Scientist: The target is a CoA-binding domain-containing protein from Bacteroidota: MKKKTLVLGASLKPNRYSNIAINRLVSNNQPTVAIGLREGTVNGVTIEKEQVDFKDIDTVTLYLGAKHQPEYYEYIVSLNPKRVIFNPGTENPEFYKILKANNIEVDLACTLVMLATNQY

The starting nanobody, numbered sequentially along its chain, is: QLQLQESGPGLVKPSETLSLTCTVSGGSISNSNYVWGWIRQPPGKGLEWIGHIYSDGRAYYNPSLENRVTISVDTSKNQFSLKLSSVTAADTAVYYCARVDLPRGDGEFQFVRGQGTLVTVSS

Predicted starting complex, target first:
């Protein structure tokens, strides 16, 4: 089942986990969009700098530390995803409360682990 | 080479506390480039991340479990542990401990998981 995924905190650097995550999502045949600080392309996925109104987002996977997340609260809620994945290093209990109040699932997990074990 | 080994009782009675230990060998739990995690897979279902802990004792838990779960680290024994209180049949699963690189690392992604241990919650 395909789960259209927004990678938030995407990087052009090949050794960054968000970059690896884009490659693994594409290899897993998941529709993938990305937002990051620098425009560019990773494995056919354009990294946008702006809060694009992407449609039909199932999953948002976070590669941003908690201090950088508040500017995205309203944006992520507006996308109405099924779930938001908080990768290790991105934990934010304040944001969990916001997501739960808007009926969005909070998933404390590692995206790369889920993809490697076919549990995405 | 790094190895993770789960240990603890395979059978736990309902309402009691599930307790597991992960022993780390071939590497140091004190390495600040990693987090140490617990995941589980109930029969016929997908993986569920339980939580993780940093070497300094900061622990973060899956919100669905956070009122029942405690993860702790013992750096002197190179071990970390899981306690899940008030268990029910829904907590029957294969439990795995894991090491995961922090997102800020510059190296290749590394994921290491133990072989897993089945814990059955039953009378």
């Amino acid at each position: 089942m395909k789960k259209k995924t927004l990678v938030l905190g995407a990087s052009l650097k090949p050794n960054r986990y968000s970059n690896i995550a884009i490659n693994r999502l594409v290899s897993n045949n998941q529709p993938t969009v990305a937002i990051g600080l620098r425009e560019g392309t990773v494995n056919g996925v354009t990294i946008e700098k702006e809060q694009v109104d992407f449609k039909d987002i199932d999953t948002v996977t976070l590669y941003l530390g908690a201090k950088h997340q508040p500017e995205y609260y309203e944006y992520i809620v507006s996308l109405n995803p099924k779930r938001v994945i908080f990768n290790p290093g991105t934990e934010n209990p304040e944001f969990y409360k916001i997501l739960k109040a808007n009926n969005i699932e909070v998933d404390l997990a590692c995206t790369l682990v889920m993809l490697a074990t076919n549990q995405y | 080479q790094l190895q993770l080994q789960e240990s603890g009782p395979g059978l736990v009675k309902p309402s009691e506390t599930l307790s597991l230990t992960c022993t780390v060998s071939g590497g140091s739990i004190s390495n600040s480039n990693y987090v140490w995690g617990w995941i589980r897979q109930p029969p016929g279902k997908g993986l569920e991340w339980i939580g993780h802990i940093y070497s300094d004792g900061r622990a973060y838990y899956n919100p669905s479990l956070e009122n029942r779960v405690t993860i702790s680290v013992d750096t002197s024994k190179n071990q970390f542990s899981l306690k899940l209180s008030s268990v029910t049949a829904a907590d029957t699963a294969v439990y795995y401990c894991a090491r995961v690189d922090l997102p800020r690392g510059d190296g290749e992604f590394q994921f290491v998981r133990g072989q897993g241990t089945l814990v059955t919650v039953s009378s």

Colleague: Every structure and effect we discuss is predicted, and none comes from a binding measurement.

Scientist: The first round pairs V100Y with G105W in the binder's CDR3. Is that a downgrade from the starting baseline?

Colleague: Yes, a large predicted downgrade. Val100 only grazes target Cys110 and Val113, and Gly105 grazes target Asn15 and Tyr17. The variant has no reliable pose. Two bulky rings may crowd the loop, but this round cannot separate their effects.

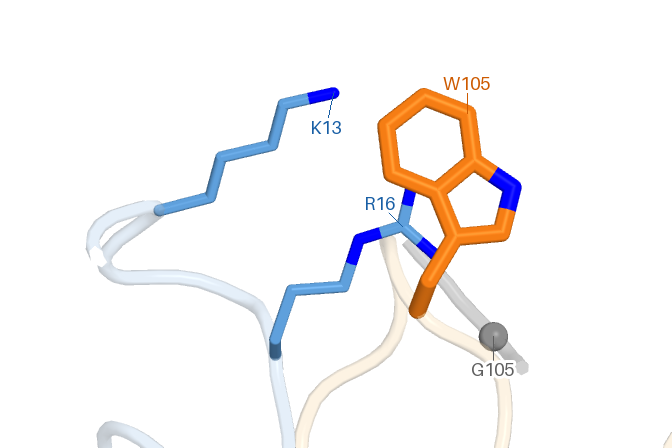
G105W overlaid on the earlier pose near target Lys13 and Arg16, with the old residue gray, the new one orange and the target blue. Each close-up shows one of several predicted models, with close polar atoms joined by dashes; the description keeps to bonds found in a majority of the models.

Scientist: True or false: F111E, also in CDR3, would boost affinity.

Colleague: False; predicted affinity goes down. Phe111 rests against target Val113, and the glutamate variant cannot be placed confidently. A charge is probably a poor partner for that hydrophobic side chain.

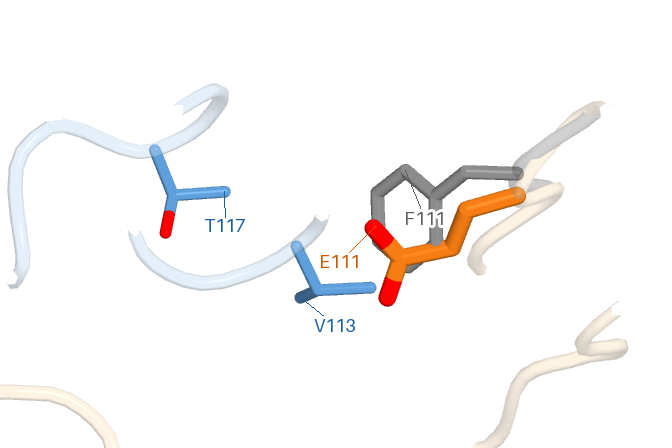
F111E overlaid on the earlier pose, with target Val113 and Thr117.

Scientist: Does the nearby F109I enhance affinity over the baseline?

Colleague: No, modelled affinity is diminished. Phe109 packs against target Tyr17 and Leu112. Isoleucine's contacts are uncertain, but it may lack the reach and flat face needed to cover both.

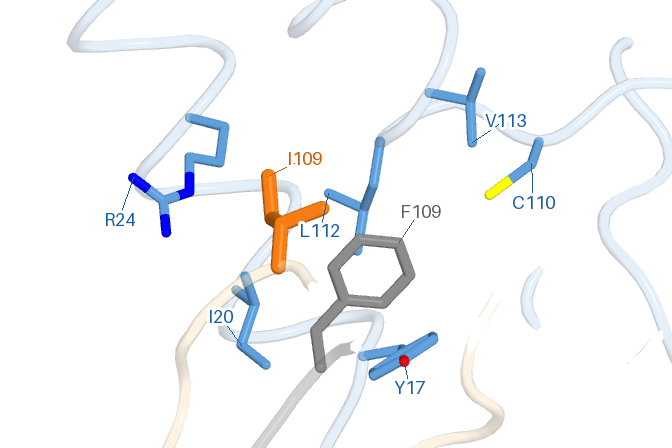
F109I, with target Tyr17, Leu112 and Val113.

Scientist: With D106Q and F109V together, does the binder hold on as well as before?

Colleague: No, it is expected to hold less well, and no clear pose emerges. Asp106 in CDR3 only brushes target Asn15, so losing Phe109's packing is the likelier cause, though neither edit is isolated.

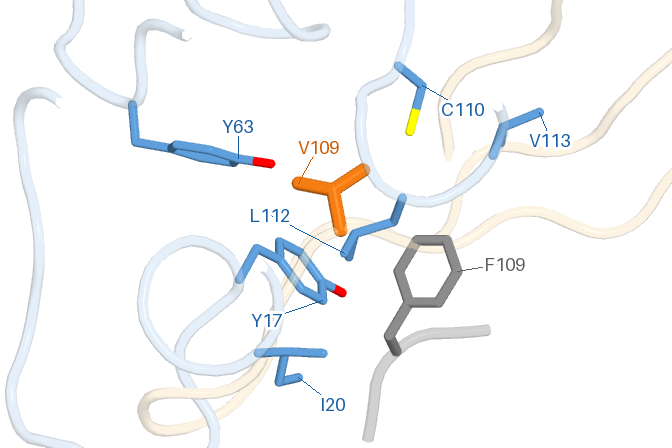
F109V overlaid on the earlier pose, with target Tyr17 and Leu112.

Scientist: Would F109I plus F111M hurt how the binder sticks?

Colleague: Yes, it's predicted to hurt. The rings that meet target Tyr17, Leu112 and Val113 are gone, and the new contacts are unresolved. Both replacements are hydrophobic, which suggests shape matters too.

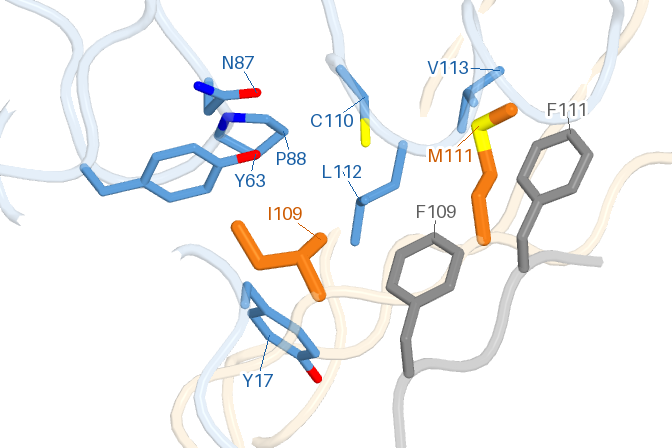
F109I and F111M overlaid on the earlier pose, with target Tyr17, Leu112 and Val113.

Scientist: Should I expect F109D to boost binding?

Colleague: No, expect a decline, again without a dependable pose. Aspartate would bring charge beside target Tyr17 and Leu112. Since isoleucine also loses here, the missing ring is the simplest shared explanation.

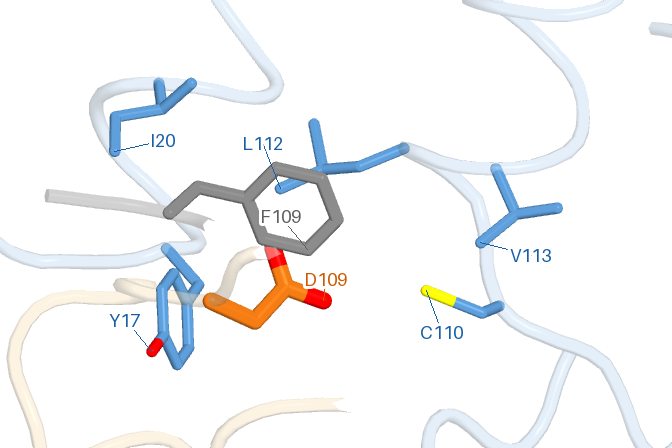
F109D overlaid on the earlier pose, with target Tyr17, Ile20 and Leu112.

Scientist: Should Y60I, in CDR2, count as a downgrade?

Colleague: Yes, a severe one in the predictions. Tyr60 lies against target Glu91, while the variant has no trustworthy placement. A broad ring plausibly covers the glutamate's carbon chain better than a short, branched side chain does.

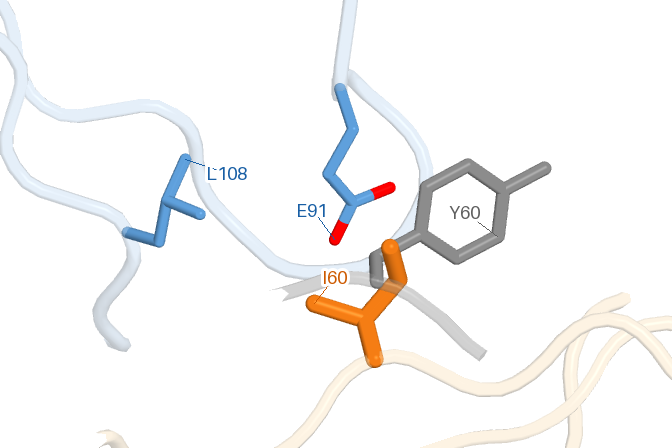
Y60I, with target Glu91 and Leu108.

Scientist: True or false: R104K in CDR3 would raise affinity.

Colleague: False; computed affinity stays about level. Arginine skims target Tyr17, and lysine skims target Asn15. The charge is preserved and there seems to be little contact to lose. The baseline remains the starting design.

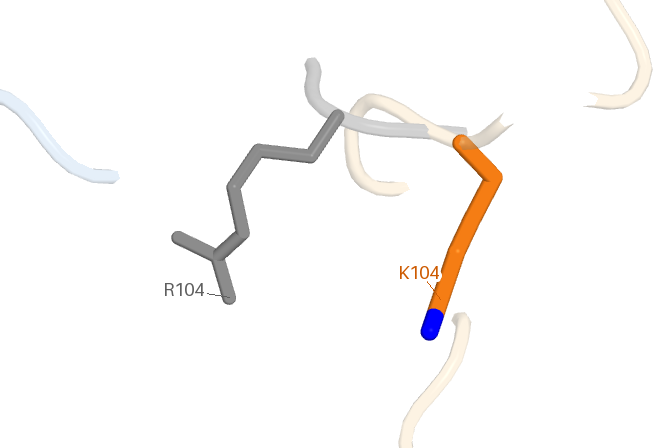
R104K, with the old binder overlaid on the new pose.

Scientist: Does Y54V in CDR2 show enhanced affinity?

Colleague: No, predicted affinity is greatly diminished. Tyr54 hydrogen-bonds to the backbone of target Gly89. The variant's pose is uncertain, but valine's side chain cannot make that bond.

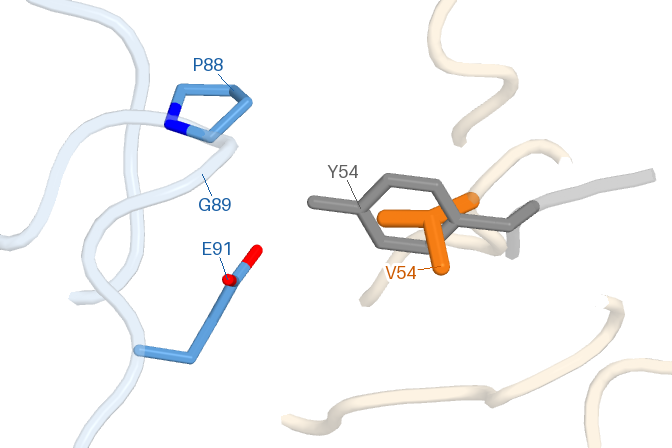
Y54V overlaid on the earlier pose, with target Pro88, Gly89 and Glu91.

Scientist: With H52I in the same loop, does the binder keep its grip?

Colleague: No, its modelled grip is far weaker, with no settled pose. His52 packs against target Pro88, Glu91 and Leu108 and hydrogen-bonds to Glu91. Isoleucine presumably fits less well and deprives the glutamate of a polar partner.

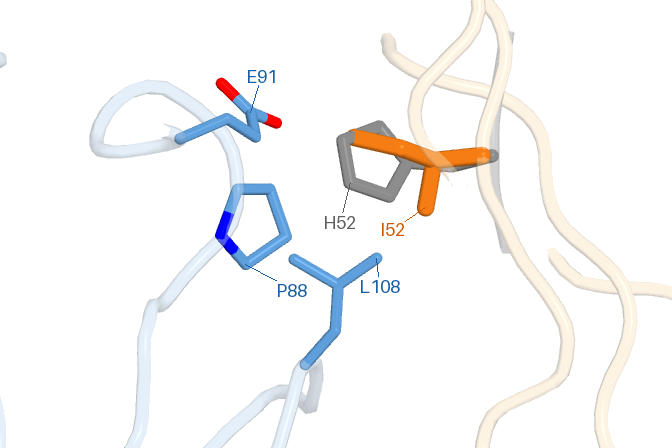
H52I overlaid on the earlier pose, with target Pro88, Glu91 and Leu108.

Scientist: Would Y54L hurt?

Colleague: Yes, it's predicted to hurt badly, and its contacts cannot be assigned. Leucine is longer than valine but likewise lacks the ring and hydroxyl, which probably let Tyr54 reach and bond to target Gly89.

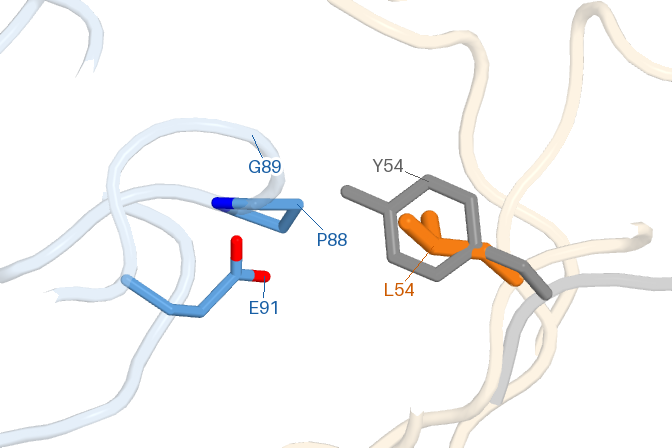
Y54L overlaid on the earlier pose, with target Pro88, Gly89 and Glu91.

Scientist: Should I expect a boost from Y60F with G105Q?

Colleague: Yes, a boost is predicted, and both edits enter the baseline. Phe60 keeps tyrosine's packing against target Glu91, so the hydroxyl looks dispensable. Gln105 has no lasting contact, whereas glycine brushes target Asn15 and Tyr17. Binder Leu102 also gains packing against target Pro88. This round alone cannot credit either edit.

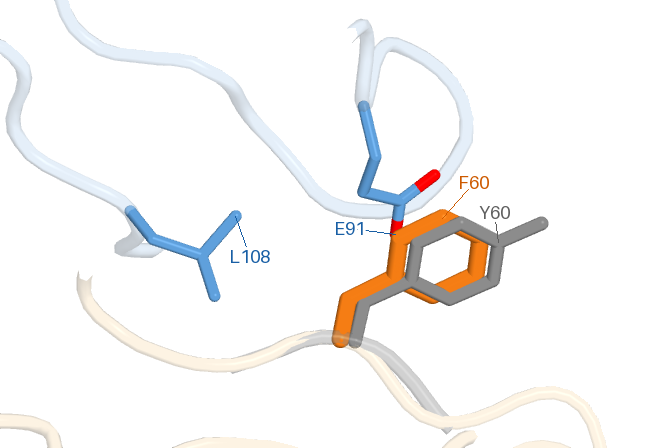
Y60F, with target Glu91 and Leu108.

Scientist: Is D101Y in CDR3 a downgrade from that baseline?

Colleague: No, a predicted upgrade, and it is carried forward. Asp101 packs against target Tyr17, while Tyr101 hydrogen-bonds to it through its own backbone. Binder Asn62 gains hydrogen bonds to target Asp107 and the Leu108 backbone, and packs against Leu108. Meanwhile, binder Leu102 loses its backbone bond to Tyr17, and binder Phe109 its packing against target Cys110. The benefit may come from this wider resettling.

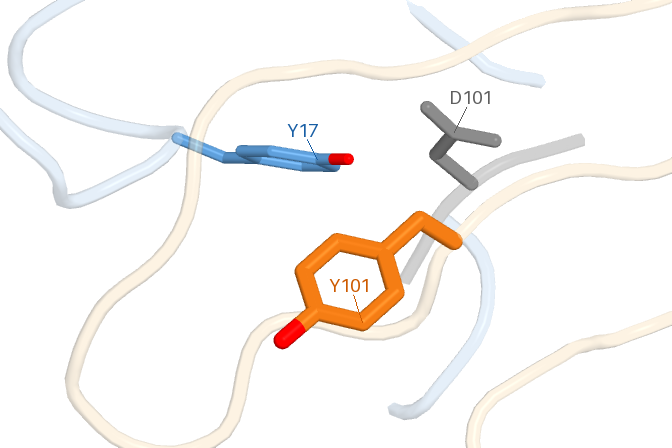
D101Y, with target Tyr17.

Scientist: True or false: restoring glycine with Q105G would boost affinity.

Colleague: False; predicted affinity is about level, so Gln105 stays. Glutamine now grazes target Arg16, and glycine grazes Asn15 and Arg16. This suggests Y60F drives the earlier paired gain, although the baseline now differs.

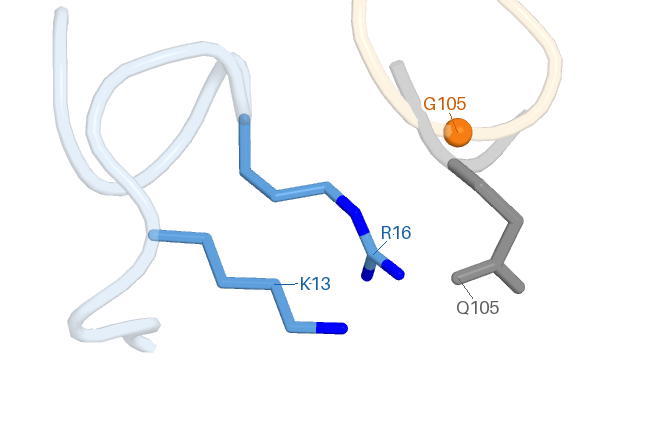
Q105G, with target Lys13 and Arg16.

Scientist: Does E108V in CDR3 enhance affinity?

Colleague: No, computed affinity is comparable, and Glu108 stays. Glutamate makes only glancing contact with target Tyr17, and valine with Asn15 and Tyr17, so the charge appears to matter little.

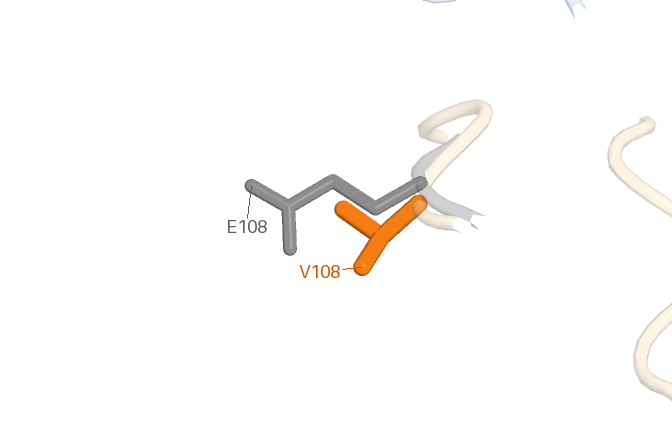
E108V in close-up.

Scientist: Does the Q105W variant hold on as well as the baseline?

Colleague: No, it is predicted to hold far less well. Where glutamine only brushes target Arg16, tryptophan packs against it and bonds to it through the binder backbone. However, binder Asn62 loses its hydrogen bond and packing with target Leu108. The bulky ring may win local contact at the expense of overall fit, which is also consistent with the first round.

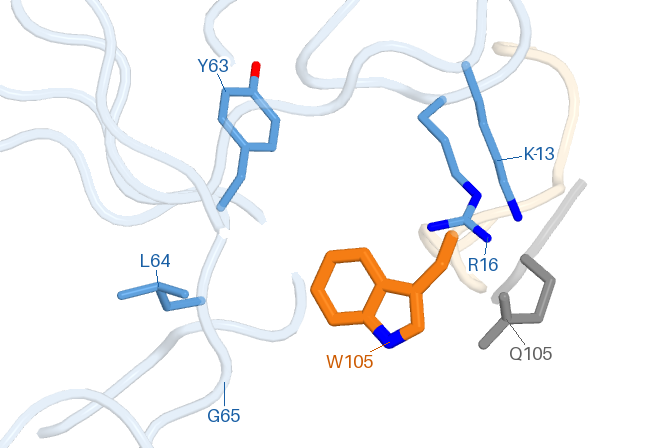
Q105W, with target Arg16, Tyr63 and Leu64.

Scientist: Would P103A in CDR3 hurt binding?

Colleague: No, it's predicted to help, and it joins the baseline. Pro103 sits against target Tyr17, whereas Ala103 packs against target Tyr63 and Asn87 and forms a backbone-to-backbone hydrogen bond with Pro88. Replacing proline frees the backbone and supplies an amide hydrogen, which may let the loop reseat. Binder Val100 gains packing against target Pro88 and Cys110, and binder Tyr101 against Cys110. Binder Asn62 loses its contacts with target Asp107 and Leu108, so they appear inessential, and losing them cannot fully explain Q105W.

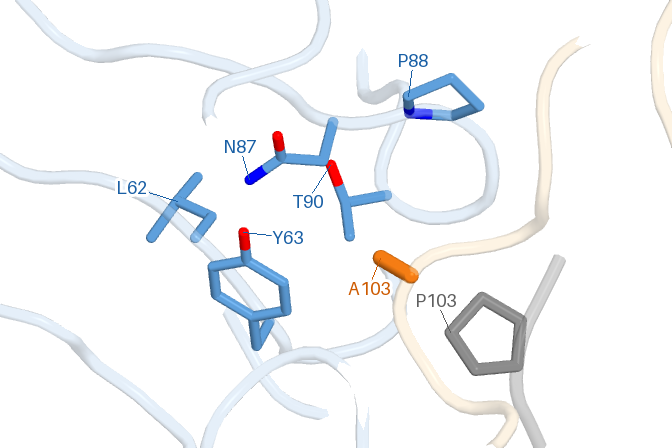
P103A, with the old binder overlaid on the new pose near target Tyr63, Asn87 and Pro88.

Scientist: Which design ranks best overall?

Colleague: The one carrying Y60F, D101Y, P103A and G105Q, which has a confidently modelled interface and is predicted to be far better than the start: QLQLQESGPGLVKPSETLSLTCTVSGGSISNSNYVWGWIRQPPGKGLEWIGHIYSDGRAFYNPSLENRVTISVDTSKNQFSLKLSSVTAADTAVYYCARVYLARQDGEFQFVRGQGTLVTVSS

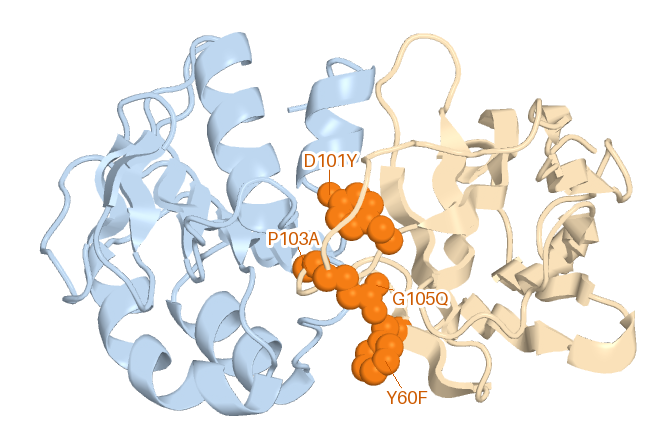
The final complex, with the target pale blue, the binder pale orange and the side chains changed from the start as orange spheres.

Scientist: What does this target want from a binder?

Colleague: Around target Pro88, Gly89 and Glu91, the predictions favor hydrogen-bonding rings at binder positions 52 and 54, here histidine and tyrosine, and an aromatic ring at 60. Binder Phe109 and Phe111 cover the target helix from Leu112 to Thr117. Framework Leu47, Trp49 and Pro63 add packing, though no round varies them.

In CDR3, they favor Tyr101 against target Tyr17, Cys110 and Leu112, and alanine over proline at 103, beside target Pro88. Binder positions 104 and 108 tolerate the edits tried, at least while Pro103 is present. The predictions argue against aliphatic replacements at 52, 54 and 60, losing the ring at 109, an acid at 111, and tryptophan at 105.